Q: The target is a DUF3368 domain-containing protein from Chromatiaceae.

Target sequence: MARIVCNTGPLIALERIEQLALLKAVFGQVMIPSAVEREFLAGQPVGSTFLEAQASGWLQVTDLEEAPDPLLSRLLDAGEAAVIQLARVSRIKEVLIDERKGRKVARQVYGLRTLGTVSVLLEAKQSGLIDSVGQPLALMREQGYRIHEDIVLGALVQAGEKPKTR

Starting minibinder: HLSVEEQLRRALRRLLELRSFVRRFREQVAEEEAGGGSPDDFDFDEDDEDDLEENAEIARAFMEVMDALLAEYDEIVARRRQ

The two are predicted to dock like this:
């Protein structure tokens, strides 16, 4: 059974720094709705890492039998709405969403726990899978992934890493 | 094709679910106002005006969806009489 349902943003952020496998290492099994798969593939070159994750079975793509409920569709974009709906019907308690509004709705309306990409990196470092949180975050920002500076600083503090003094 | 009875049950289920979502939202907002919501990640905490506008948008969405579901229910009932 998958532990978490993942949104498009974290998938792209991790894939672009060649660290998609951290999702397997941190969560074991990850589920995404078909809407997220379509968004991911539309924006990325055909990559073997995503296909390998599906083939090995740890990244599960699942179709929703029904459209997200009307409230989800009214409040959120199609990808986020599908993530939350899939978590609900699959009885998965956690969602990986970086967008502020999506996180707020998941928590406050649907009672889900939200994790962000930074949390994945922090867990990976704590488990010894990566040496630093700062380097992957810097690389993500170079690749165009928008992460607020306060989030980066908070992550460095929690990881026990020094921010660069430049 | 869903039968008329199945359509009515689905509409009612969605109305009842909406009620539970409203209740949870009210509880969560009240907890945050009492200082019970601690940051559980590293998101920058925007000013209170961003939260206020987001809460208002969610409340408006509740009302709009409620009206749409009630209208859908009435329409199904009207079709059933044909």

A: All structures and binding outcomes here are computed predictions, not measurements.

Q: The first step makes Q28L in the binder's first helix, F44M in its loop and E54K in its second helix. What happens?

A: Affinity is expected to fall sharply, so the start remains the running best. Originally, Q28 rests on target Q108, F44 on target H148, D150 and I151, and E54 forms a salt bridge with target R100. The variant cannot be placed reliably. A lysine beside target R100 and K104 may be repelled, but no substitution is tested alone.

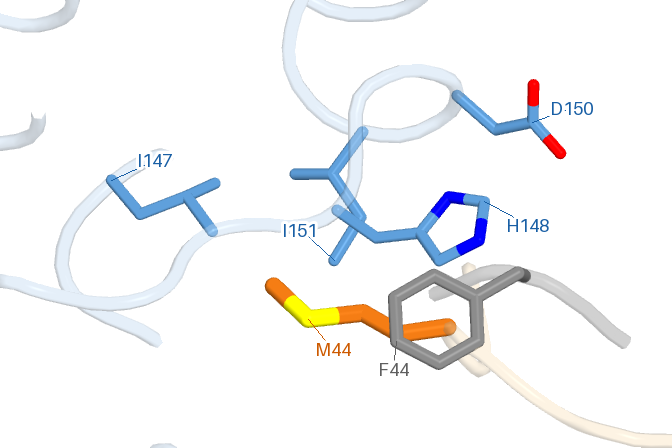
F44M laid onto the earlier pose near target H148, D150 and I151, with the old side chain gray, the new one orange and target residues blue. Throughout, dashed lines are the polar contacts of just the one model drawn; the description keeps to bonds found in a majority of the models.

Q: What about F21N in the first helix, F42D in the loop and E57D in the second helix?

A: These are expected to enhance affinity, and all enter the running best. N21 keeps the phenylalanine's contacts with target V109 and Y110 but gives up L71 and R88. D42 leaves the largely hydrophobic patch around target V118 and L122 to pair with target R103. D57 bridges to target R74 as well as K101. The added charge pairing plausibly outweighs the lost packing.

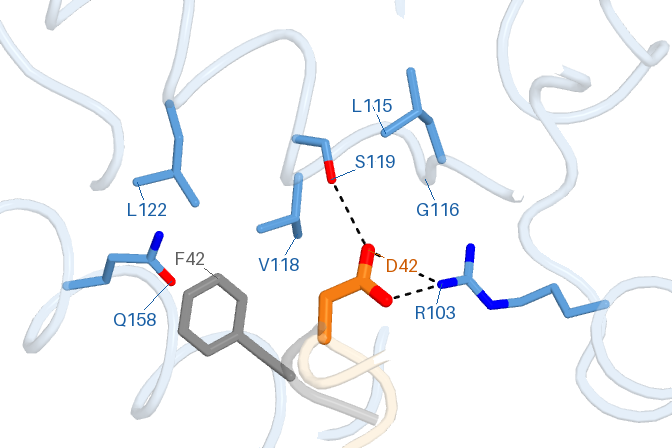
F42D with target R103, V118 and L122.

Q: And F44E in the loop, with D57E and V65T in the second helix?

A: This set is expected to reduce affinity and is dropped. F44 lies against target D150, I151 and G154, whereas E44 finds no lasting partner. E57 keeps target K101 but loses R74. T65 retains valine's packing on target P70 and L71 and adds a hydrogen bond to R74. Losing the ring's hydrophobic contact without a replacement may be the main cost.

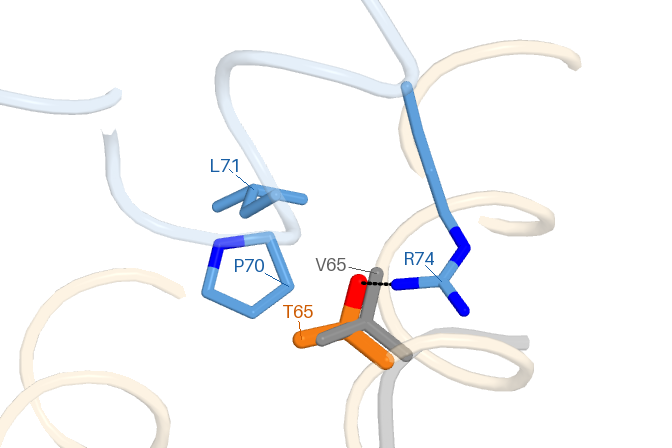
V65T with target P70, L71 and R74.

Q: What if F44E comes with D41I and D45P, all in the loop?

A: Predicted affinity is enhanced, and this becomes the running best. D41 has no steady partner, but I41 settles on target L122, G154 and A155. P45 lies against target H148 and D150, where the aspartate only grazed R100, and E44 now touches H148. Binder D42 trades target R103 for a hydrogen bond to the G116 backbone. Isoleucine and proline seem to take over the phenylalanine's hydrophobic role, which could explain why F44E fares differently here.

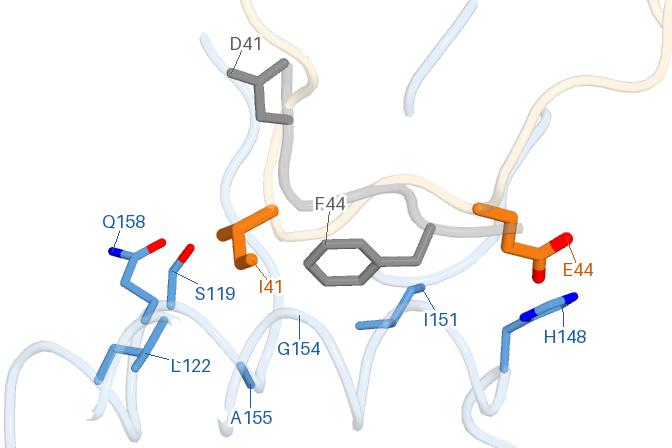
D41I and F44E near target L122, H148, G154 and A155, with the old binder laid onto the new pose.

Q: How does R24F in the first helix fare with V65T and R81A in the second?

A: Expected affinity is about the same, so the running best stands. F24 still lies along target Q108 and G111, but cannot make arginine's hydrogen bond to the V109 backbone. T65 again bonds to target R74, and position 81 has no steady contact either way. The gains and losses may cancel.

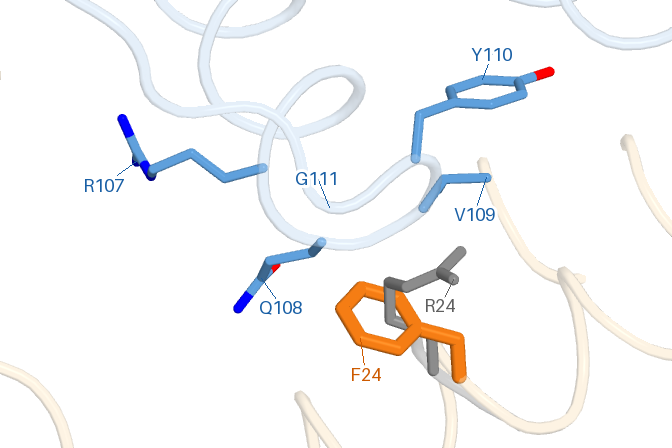
R24F with target Q108, V109 and G111.

Q: Next come D42E in the loop, and D57E and F62M in the second helix?

A: No real change in affinity is predicted, and none is kept. Like D42, E42 hydrogen-bonds to the backbone of target G116, V118 and S119 and to the S119 side chain, so either acid appears to fit. E57 again loses target R74, while M62 covers target L71 and V109 as phenylalanine does.

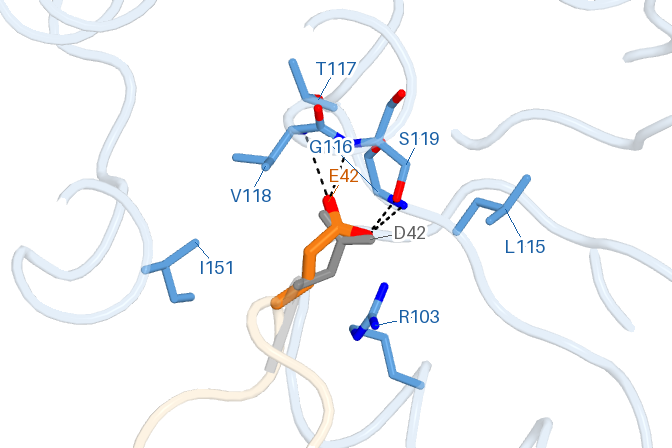
D42E with target G116, V118 and S119.

Q: What do R24V, F25T and E32Y do in the first helix?

A: A large reduction in affinity is expected, and they are discarded. V24 loses arginine's hold on target Q108 through G111, and Y32 loses glutamate's hydrogen bond to Q108. T25 still touches target Q108 and V109 and bonds to their backbone, but binder N21 and Q28 lose contacts nearby. Valine is probably too short to reach this stretch, though the cost may be shared.

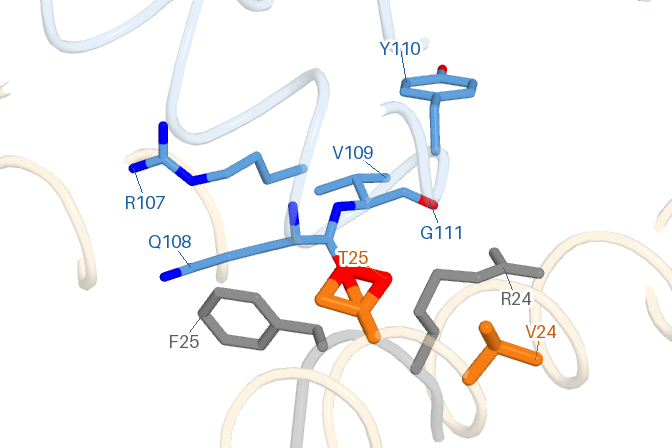
F25T and R24V near target Q108, V109 and Y110, with the old binder laid onto the new pose.

Q: And R14M in the first helix, with D50Q and F62M in the second?

A: Together they are expected to enhance affinity, giving a new running best. R14 only brushes target E66, whereas M14 packs against target P70, a suitably nonpolar partner. Q50 lies along target R100 and hydrogen-bonds to it, where the shorter aspartate hardly reached. M62 keeps target L71 and V109. Since F62M also appears in an earlier neutral step, the other substitutions are likelier sources of the gain.

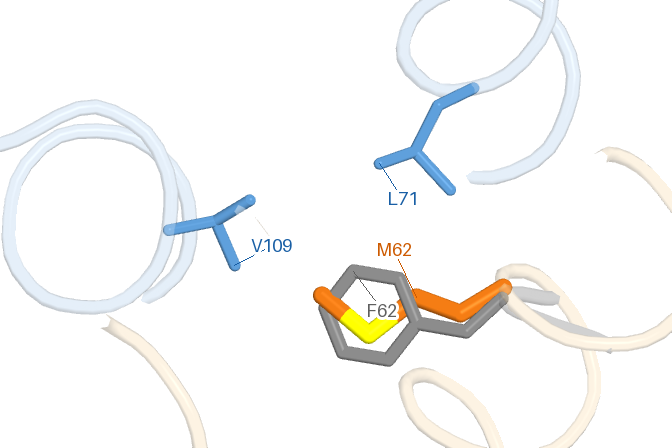
F62M with target L71 and V109.

Q: What follows from R24F alongside E64L and M66R in the second helix?

A: Predicted affinity holds level, and the running best stays. F24 again keeps most of arginine's packing without the bond to target V109. L64 replaces a salt bridge to target R74 with simple packing, and binder position 66 has no steady contact before or after. That salt bridge appears dispensable.

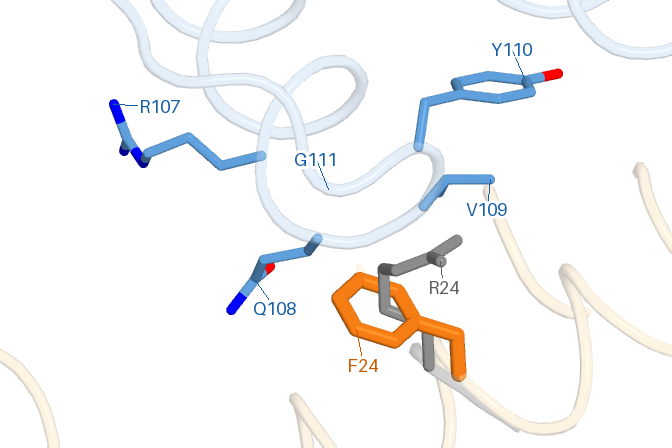
R24F beside target Q108, V109 and G111.

Q: And R24F with V65T and D74R, both in the second helix?

A: This too is expected to leave affinity about unchanged, and it is not adopted. F24 lies on target Q108, V109 and G111, and T65 adds its bond to target R74, while binder D57 and E64 lose salt bridges to target K101 and R74, respectively. Binder position 74 has no lasting partner with either charge.

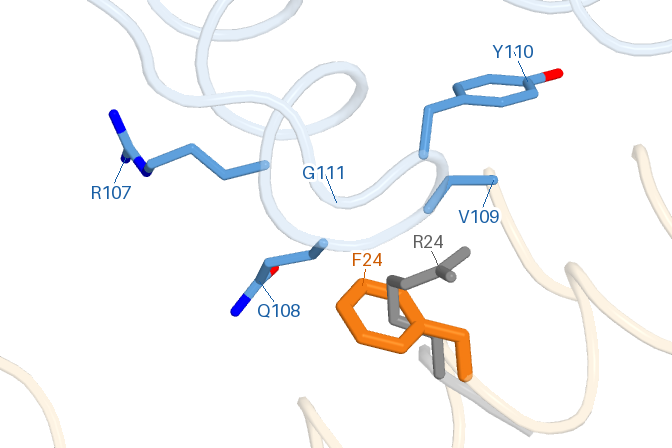
R24F against target Q108, V109 and G111.

Q: What about I41D in the loop, with E54F and N55Y in the second helix?

A: They are expected to reduce affinity greatly and are left behind. In the running best, I41 covers target V118, L122, G154 and A155, E54 pairs with target R100, and N55 hydrogen-bonds to target K104. No dependable arrangement emerges for the variant. A charge facing a hydrophobic patch and bulky rings replacing polar partners could each do harm.

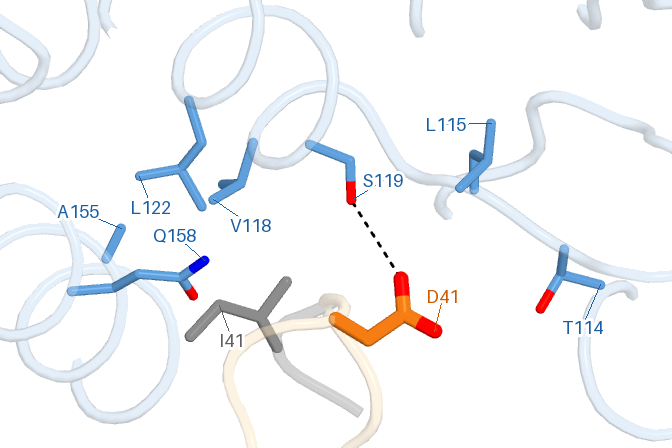
I41D with target V118, L122 and A155.

Q: How do E64L, V65T and A68D fare in the second helix?

A: Little difference in affinity is predicted, so nothing carries forward. L64 gives up the salt bridge to target R74, but D68 makes one where alanine had no steady contact. T65 also bonds to that arginine while staying on target P70 and L71. Target R74 seems to accept several arrangements of partners.

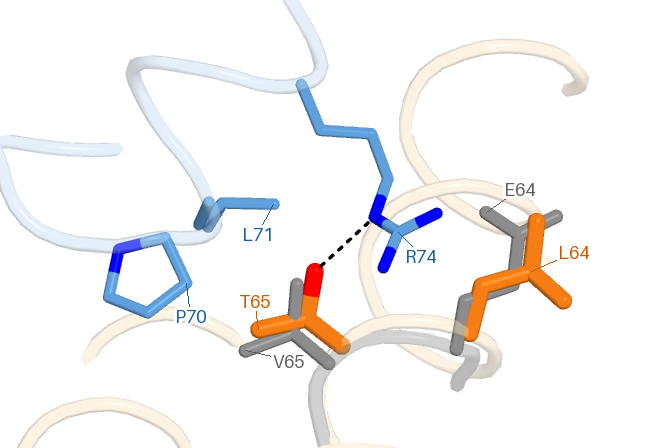
V65T and E64L with target P70, L71 and R74.

Q: What of L18V in the first helix, with I58Y and V65T in the second?

A: Expected affinity is reduced steeply, and the running best is retained. V18 loses leucine's faint contact with target L71. I58 sits against target L75, K104 and V105, while Y58 exchanges L75 for K101. T65 now touches target R74 instead of P70 and L71. Because V65T is tolerated in other steps, the tyrosine's bulk may be displacing the helix, though L18V could contribute.

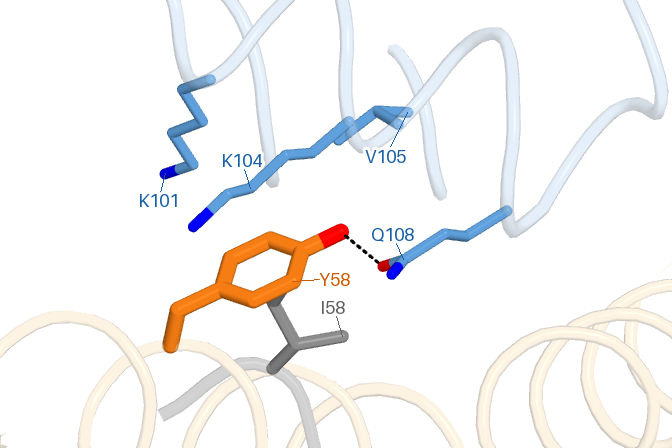
I58Y near target K101, K104 and V105, with the old binder laid onto the new pose.

Q: And N21Q, R24K and F25L in the first helix?

A: The prediction is a large reduction in affinity, so they are not kept. Q21 preserves the contacts with target V109 and Y110, but K24 only skims the stretch that arginine packs against and bonds to. L25 keeps the backbone bond to target Q108 but no longer rests on V109. With phenylalanine tolerated at 24, a broad, flat side chain may matter more there than charge.

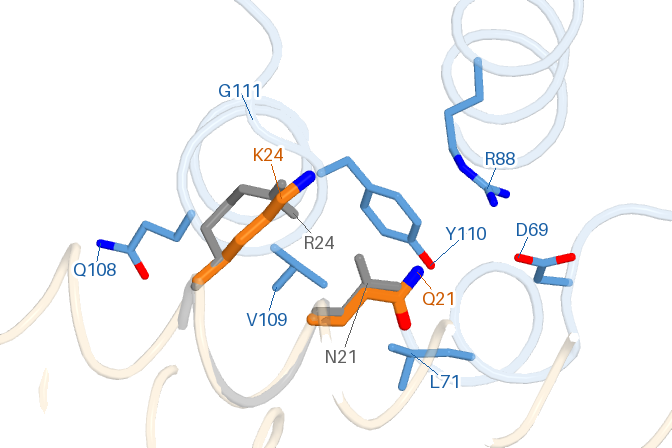
R24K and N21Q with target Q108, V109 and Y110.

Q: What happens with L18M in the first helix, E44G in the loop and I58T in the second helix?

A: Affinity is expected to drop a long way, and these are set aside. Beforehand, L18 grazes target L71, E44 lies on target R100 and H148, and I58 on target L75, K104 and V105. The variant's placement is too uncertain to assign contacts. Threonine may cover the hydrophobic site poorly, and glycine may loosen the loop.

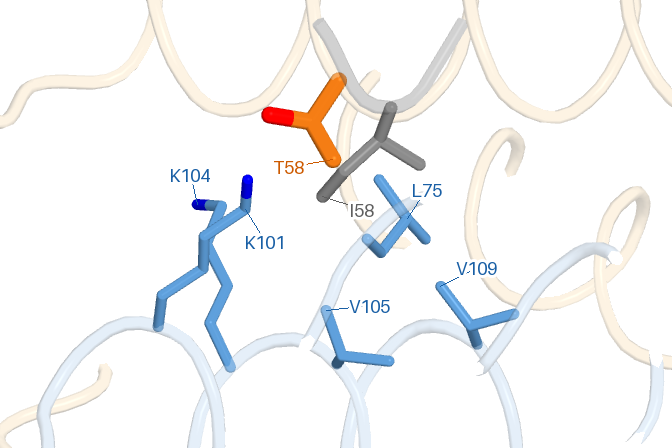
I58T laid onto the earlier pose near target L75, K104 and V105.

Q: And D51Q, E54D and D57E in the second helix?

A: Predicted affinity stays about where it is, as does the running best. Q51 loses the salt bridge to target R100, though binder E46 gains one. D54 keeps target R100 and adds a bridge to K104, while E57 keeps target K101 and loses R74. The acidic side chains seem able to cover for each other.

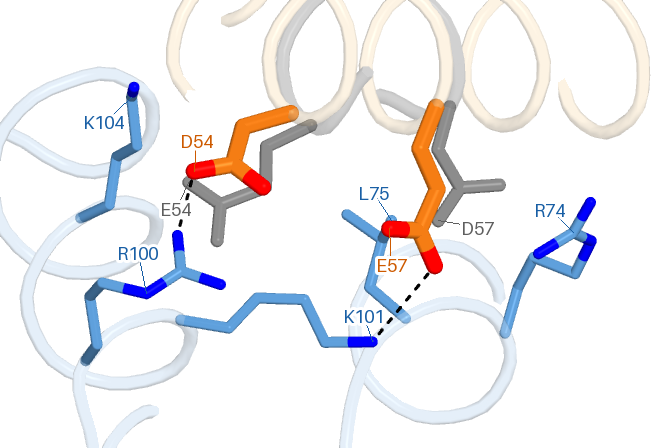
E54D and D57E with target R74, R100, K101 and K104.

Q: Which design is best overall?

A: The one from the eighth step, which is expected to bind far more strongly than the start and has a confidently modelled interface. It carries R14M, F21N, D41I, F42D, F44E, D45P, D50Q, E57D and F62M.

Final sequence: HLSVEEQLRRALRMLLELRSNVRRFREQVAEEEAGGGSPDIDDEPEDDEQDLEENADIARAMMEVMDALLAEYDEIVARRRQ

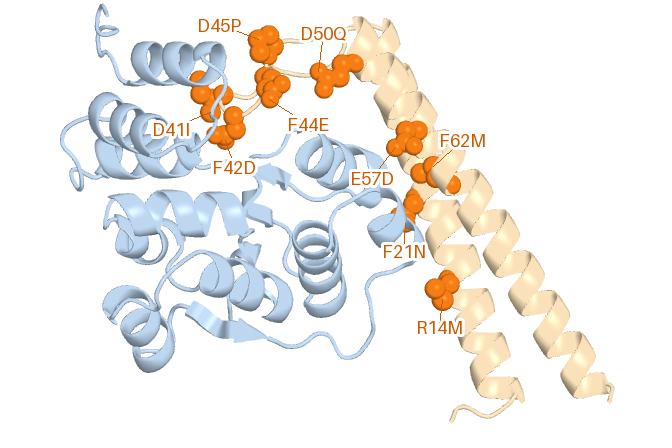
The final complex, with the target pale blue, the binder pale orange and side chains that differ from the start as orange spheres.

Q: What does this target want from a binder?

A: The predictions favor hydrophobic anchors flanked by acidic and polar groups, although every substitution is judged in combination. In the loop, they favor isoleucine at 41 against target V118 and L122, an acid at 42 for the backbone around target G116 and S119, and proline at 45 by target H148.

In the first helix, they favor methionine at 14 on target P70, and arginine or phenylalanine at 24, with F25, along target Q108 and V109. In the second, they favor isoleucine at 58 on target L75 and V105, methionine or phenylalanine at 62, and valine or threonine at 65 near target L71. Glutamine at 50 and acids at 54 and 57 suit the target's basic R74, R100, K101 and K104.

The predictions disfavor sets that put valine or lysine at 24, tyrosine or threonine at 58, or a basic or aromatic residue at 54, and those that remove a hydrophobic loop anchor without supplying another.